Interviewer: The target is a Tolumonas protein annotated as "arsenate reductase and related": MAVTIYGIKTCDSVKKAQNWLKQNNIAFELIDFKQTPPDEAQISQWCQSAGWEKLLNKQSKTFRELPPEQKVVHDEEQAIALMHQFPLLIKRPVLVSEENIMIGFSESAYNSLIN

The starting nanobody, numbered sequentially along its chain: DVQLVESGGGLVQAGGSLRLSCAASGFKFSDYNMYWGRQAPGKGREWVSGIGQDGSNTAYASSVKGRFTISRDNAKNTLYLQMNNLKPEDTALYYCVKAEREPTDDPDLVIFRLYWGQGTQVTVSS

Predicted complex (target, then binder):
Amino acid sequence: MAVTIYGIKTCDSVKKAQNWLKQNNIAFELIDFKQTPPDEAQISQWCQSAGWEKLLNKQSKTFRELPPEQKVVHDEEQAIALMHQFPLLIKRPVLVSEENIMIGFSESAYNSLIN
Amino acid sequence: DVQLVESGGGLVQAGGSLRLSCAASGFKFSDYNMYWGRQAPGKGREWVSGIGQDGSNTAYASSVKGRFTISRDNAKNTLYLQMNNLKPEDTALYYCVKAEREPTDDPDLVIFRLYWGQGTQVTVSS
């Protein structure tokens, strides 16, 4: 029942995840980072699971536009603070269900583990 | 088989304290990060706290930070949650949770499978 998608609603990967859920008749809630930005506790939870390197989106426009001193990230604590300040640095979607936490979108992974 | 058995719940007045325990079996407990989750009446499941394999790297939901303390004893395969200054909104079924990384071929995809215990009820009266 409780499937939650976190991300940016206009992001292609987030749209793909939502469309997959709709096509598979799975009810879900979207939490948009722009409207409801995650606190450090939420980011810390995801970093604790995935590792901060996997969660921090260094390929994003937001990261590329950071001042040079902020682009140097050495550890989890710095990564959490940065993603808290700039939620658009967080990889998306993050799918949370009773059975899984999934960072990123893959149709085959969704088919295999959710449906 | 993974088994997670929670205990220590009960009825307590607001401002009181409880200590939850989770006995883990069926896997090498010290190899996994562990979590507490909860479900209040009529609401979805909510992450509460997590702790790293060696007992370091603790994290808390903002609603409980400063009041709850997660800990583990790897020799006893037991996870703990010390809950202080309890509030009526802490009333919930509390679950012990194990997260297991699923291997994938895609380096940008991270998947965790979640195993939940049966839960222990905490009821905080005002």

Designer: Every structure and outcome here comes from a model, with no experimental test behind it.

Interviewer: What does N33R do in the binder's CDR1?

Designer: Computed binding goes down. N33 hydrogen-bonds to the backbone of target Q48, whereas arginine rests against Q48, hydrogen-bonds to target S44 and forms a salt bridge with target E76. However, binder V110 and F112 lose contact with target K54 and A50 respectively, which may outweigh the gains. The starting design remains our reference, the best so far.

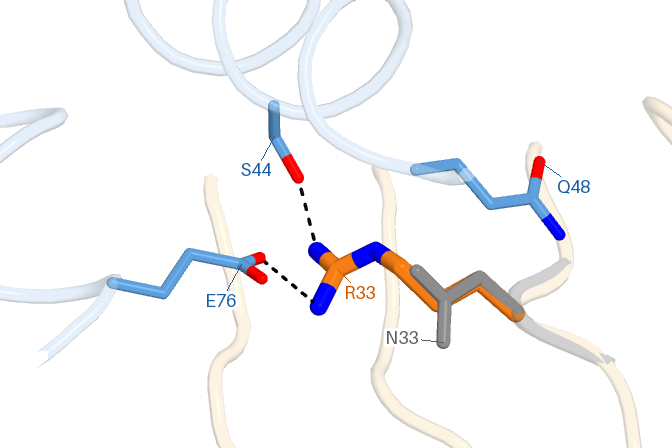
N33R near target S44, Q48 and E76, with the old binder overlaid on the new pose, the old side chain gray, the new orange and target residues blue. In every panel, a dashed line is a polar contact in that particular model; the description keeps to bonds found in a majority of the models.

Interviewer: And L114K, in CDR3?

Designer: Predicted binding drops sharply. Leucine lies against target E99, N100 and I101. Lysine keeps the backbone hydrogen bond to E99 and adds a bond to the backbone of target S97, but leaves N100. A charge probably suits this spot poorly.

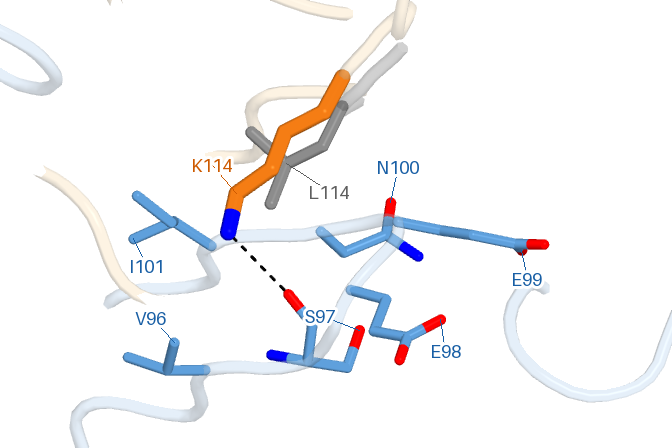
L114K beside target S97, E99, N100 and I101.

Interviewer: What about L114Y?

Designer: Computed binding again goes far down. The model cannot place this mutant reliably, so there are no new contacts to compare. Tyrosine's hydroxyl may be unwelcome where leucine offers only hydrocarbon.

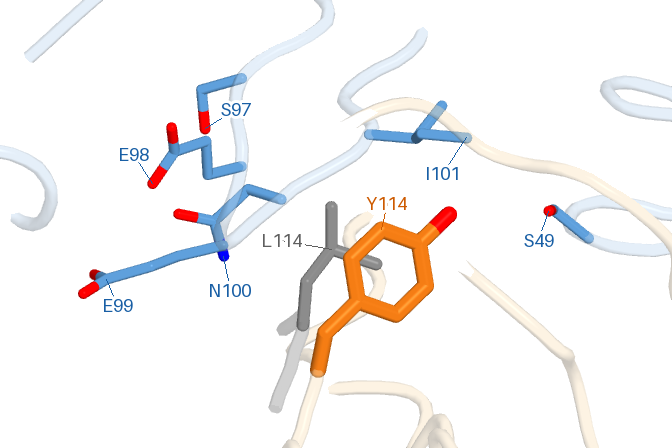
L114Y with target S49, E99, N100 and I101.

Interviewer: How do G52R, P107T and R113G fare together?

Designer: They bring a large fall in predicted binding. The original residues, G52 in CDR2 and the others in CDR3, only graze the target. With no trustworthy pose, the cause is unclear.

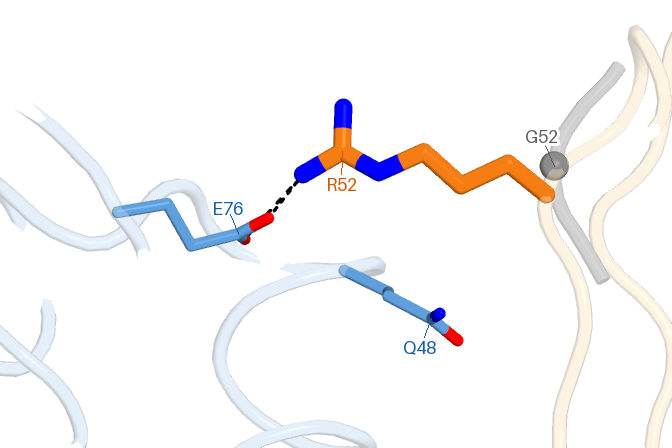
G52R near target Q48 and E76.

Interviewer: What happens with L114N?

Designer: Computed binding goes down steeply, and the pose is uncertain. Asparagine is near leucine in size but polar, suggesting that the contact with target I101 and its neighbors favors a nonpolar side chain.

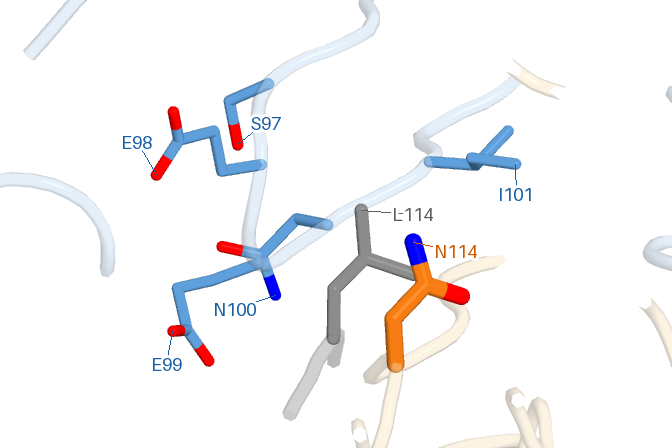
L114N beside target E99, N100 and I101.

Interviewer: And L109P with L114N?

Designer: Predicted binding is far below the reference, again without a dependable pose. Binder L109 normally lies on target G104, F105 and S106. Since L114N is so costly alone, we learn little about the proline.

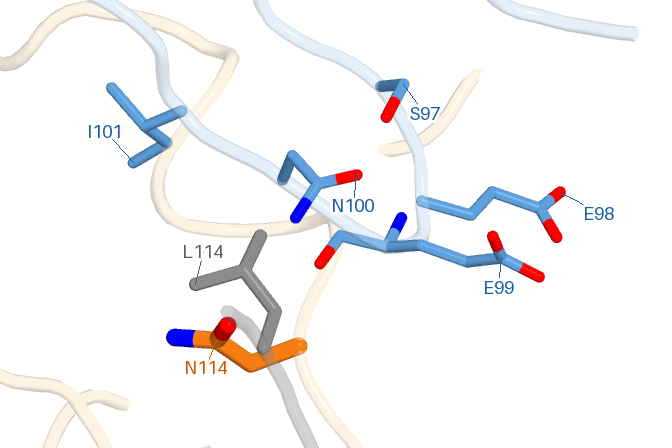
L114N near target E99, N100 and I101, with the mutant overlaid on the reference pose.

Interviewer: What does V110R do?

Designer: It sends computed binding far down. This CDR3 valine nestles against target A50, K54 and I103, and pairs its backbone with I103. No reliable pose emerges, but a long, positive arginine plausibly fits badly beside K54.

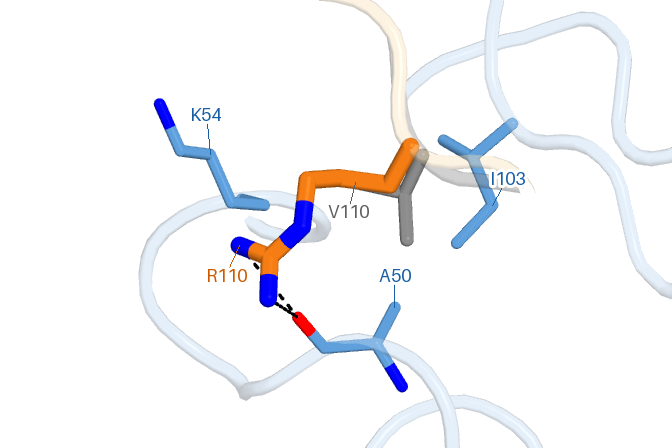
V110R with target A50, K54 and I103.

Interviewer: How about D108G with I111V, both in CDR3?

Designer: Predicted binding goes down. D108 only brushes target K91 and I103, and glycine brushes just I103. I111 touches target M102 and L113, while the shorter valine keeps only M102. Losing that contact with nothing in return may matter, though the replacements are not separated here.

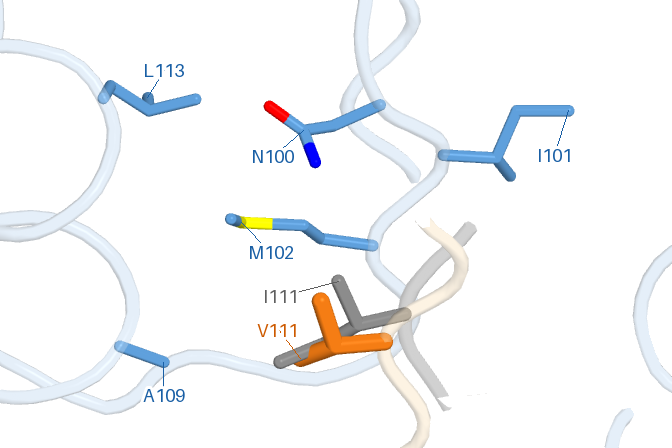
I111V near target M102 and L113.

Interviewer: And G50V, V110P and F112W together?

Designer: Computed binding falls a long way, with no credible pose. Binder G50 hardly reaches target Q48, but V110 and F112 pair their backbones with target I103 and I101. Proline lacks the amide hydrogen such pairing uses, though either larger replacement could also be responsible.

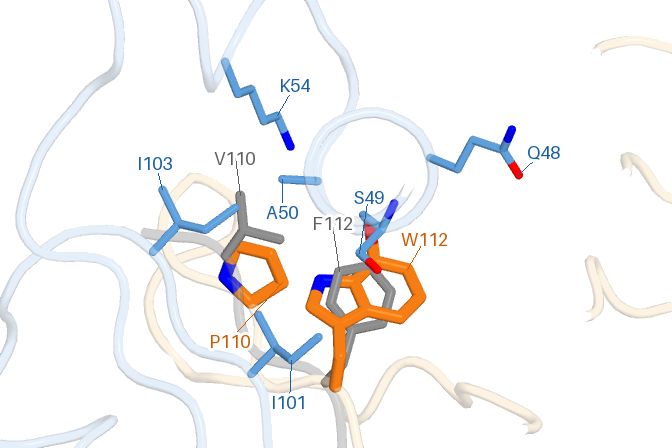
V110P and F112W with target S49, A50, K54, I101 and I103.

Interviewer: What about I111H alone?

Designer: Computed binding goes up, making this mutant the reference. Histidine gives up target L113 but keeps M102, and both touches and hydrogen-bonds to target N100. Binder D108 also gains a backbone bond to target K91, while binder L114 loses contact with N100. A ring that can both pack and hydrogen-bond seems to suit this partly polar patch.

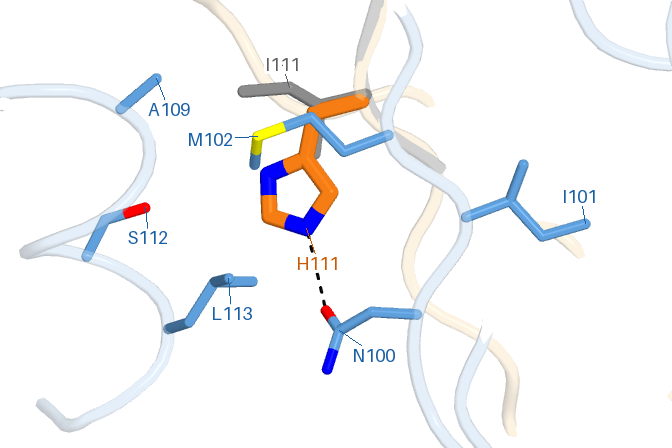
I111H beside target N100, M102 and L113.

Interviewer: What do T58I, L109V and L114F do to that reference?

Designer: Predicted binding holds about level, so none is kept. I58, in CDR2, merely grazes target Q48. V109 lets go of target S106 but retains leucine's other contacts. F114 keeps the backbone bond to target E99 and regains N100. Phenylalanine's acceptance here is consistent with tyrosine's hydroxyl being the earlier problem, although the surrounding sequence differs.

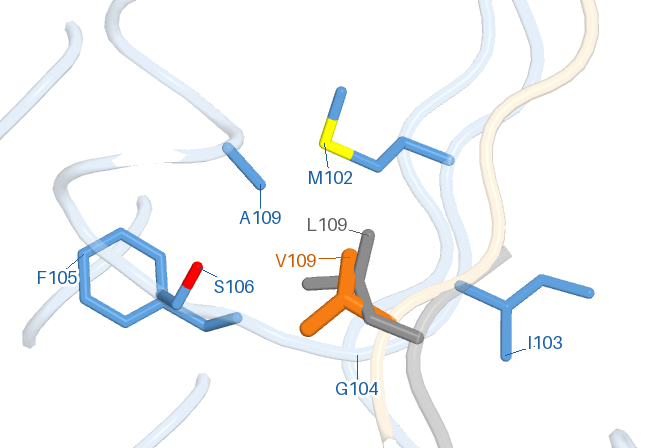
L109V with target M102, G104, F105, S106 and A109.

Interviewer: And A99G with L109V and L114F?

Designer: Up goes computed binding, and all three enter the reference. V109 rests on target G104, F105 and A109, leaving M102 and S106, while F114 again adds target N100. Binder T104 picks up target A109, and binder D108 loses its bond to K91. Binder position 99 has no steady target contact before or after. Glycine might let CDR3 settle differently, but the previous mutant also carries T58I, so the comparison does not isolate it.

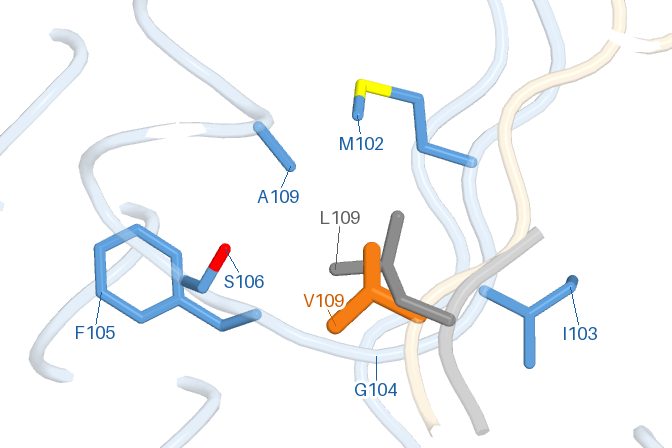
L109V near target G104, F105 and A109.

Interviewer: What about R101F with F112V, in CDR3?

Designer: Predicted binding goes up, and both are carried forward. R101 scarcely touches target A50, whereas phenylalanine settles against it. V112 trades target S49 for A50 and preserves the backbone pairing with target I101. Binder R113 gains a hydrogen bond to the backbone of target S112, and binder I51 takes over backbone bonding to target Q48 from G50 and N57. Better nonpolar cover of A50 may explain the gain, but neither replacement can be credited alone.

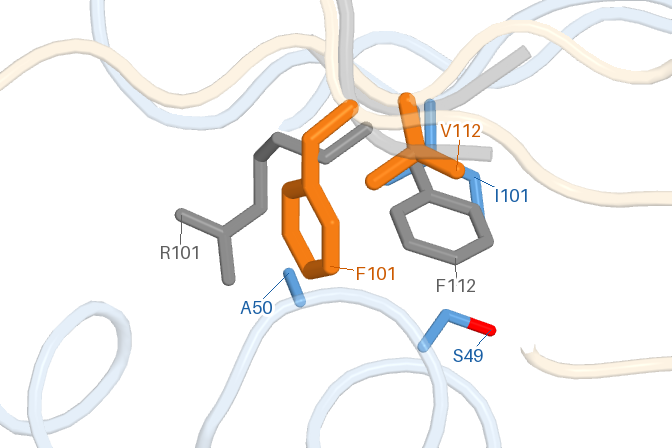
R101F and F112V around target S49, A50 and I101.

Interviewer: How do I51L, V112Y and F114M fare?

Designer: Computed binding goes down. L51 loses the backbone bond to target Q48, though binder G50 and N57 recover theirs, and binder A59 leaves target S44 and Q48. Y112 shifts from target A50 to S49, while M114 keeps phenylalanine's contacts. The rearranged CDR2 or reduced cover of A50 could be the cause.

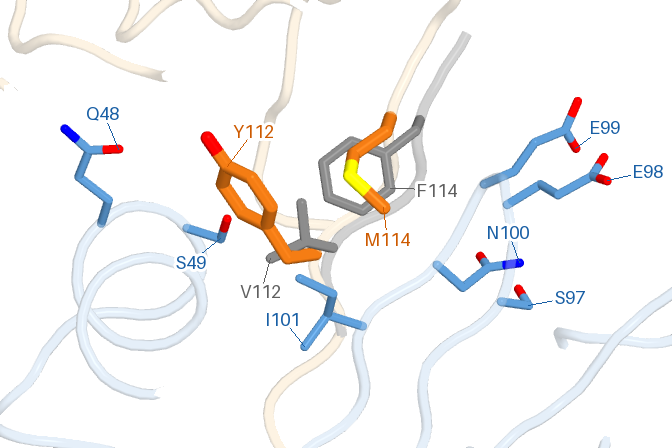
V112Y and F114M near target S49, E99, N100 and I101.

Interviewer: And V110L, R113S and F114T?

Designer: Predicted binding plunges, and the model finds no convincing pose. These replacements alter the valine on target A50 and K54, the arginine bonded to target S112, and the ring on target I101. Threonine fits the pattern of polar residues faring badly at binder position 114, but the blame cannot be divided.

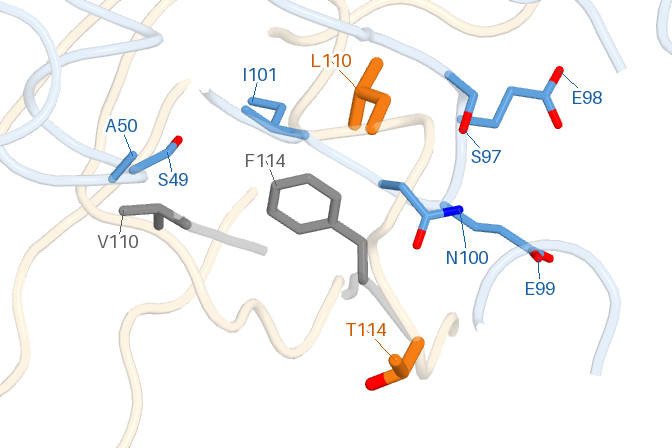
V110L and F114T near target A50, E99, N100 and I101, with the mutant overlaid on the reference pose.

Interviewer: What does D105T do in CDR3?

Designer: Computed binding is essentially unchanged, so the reference stays. Aspartate only skims target S108, while threonine hydrogen-bonds to it. Binder S62 also gains a bond to target D39, but binder R45 loses its salt bridge with target E98. These changes may cancel.

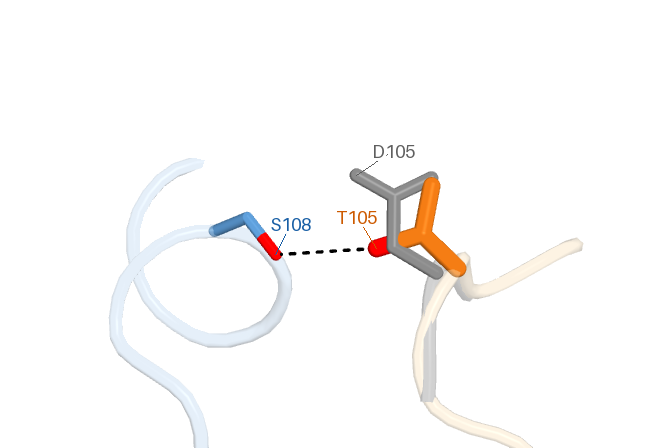
D105T beside target S108.

Interviewer: And D108G on its own?

Designer: Predicted binding stays about the same, and the replacement is not kept. Glycine makes a backbone hydrogen bond to target K91, which aspartate only brushes. This points toward I111V as the cause of the earlier paired loss, though the reference has changed since.

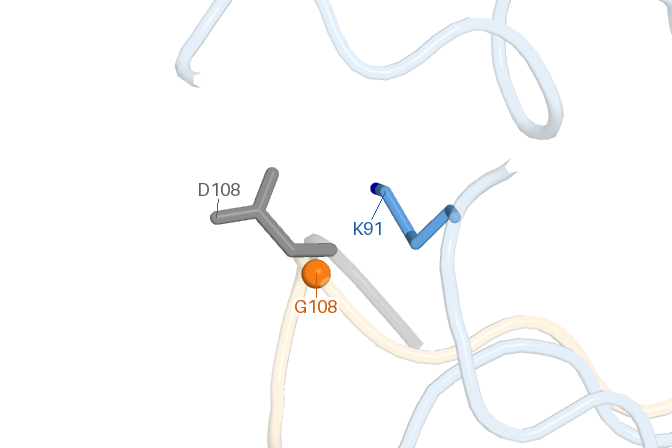
D108G beside target K91.

Interviewer: Which design comes out best overall?

Designer: The one carrying A99G, R101F, L109V, I111H, F112V and L114F. Its computed binding is far above the start's, and the model is confident of its interface.

Its sequence is: DVQLVESGGGLVQAGGSLRLSCAASGFKFSDYNMYWGRQAPGKGREWVSGIGQDGSNTAYASSVKGRFTISRDNAKNTLYLQMNNLKPEDTALYYCVKGEFEPTDDPDVVHVRFYWGQGTQVTVSS

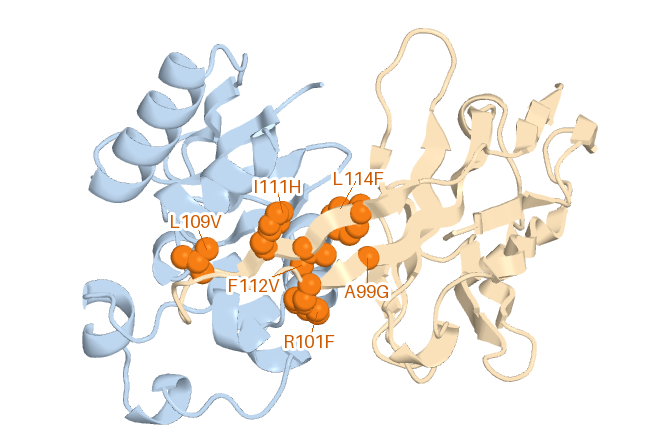
The whole final complex, with the target pale blue, the binder pale orange and side chains that differ from the start as orange spheres.

Interviewer: What does this target want from a binder?

Designer: The predictions favor a CDR3 that runs along the target like an extra strand, with the backbones of binder positions 110, 112 and 114 bonded to target I103, I101 and E99. The favored side chains are compact valines at 110 and 112, joined by F101 over target A50, and a nonpolar leucine or phenylalanine at 114. Binder position 111 does best with histidine, which lies on target M102 and hydrogen-bonds to target N100 and S112, while leucine or valine at 109 covers target G104 and F105.

Outside CDR3, binder N33 and I51 hold target Q48, binder W47 rests on target Q45, and binder R45 and W116 engage target E98. The predictions argue against arginine at binder positions 33 and 110, and against charged or polar side chains at 114. They also show little reward for an added hydrogen bond or salt bridge when existing contacts are lost in exchange.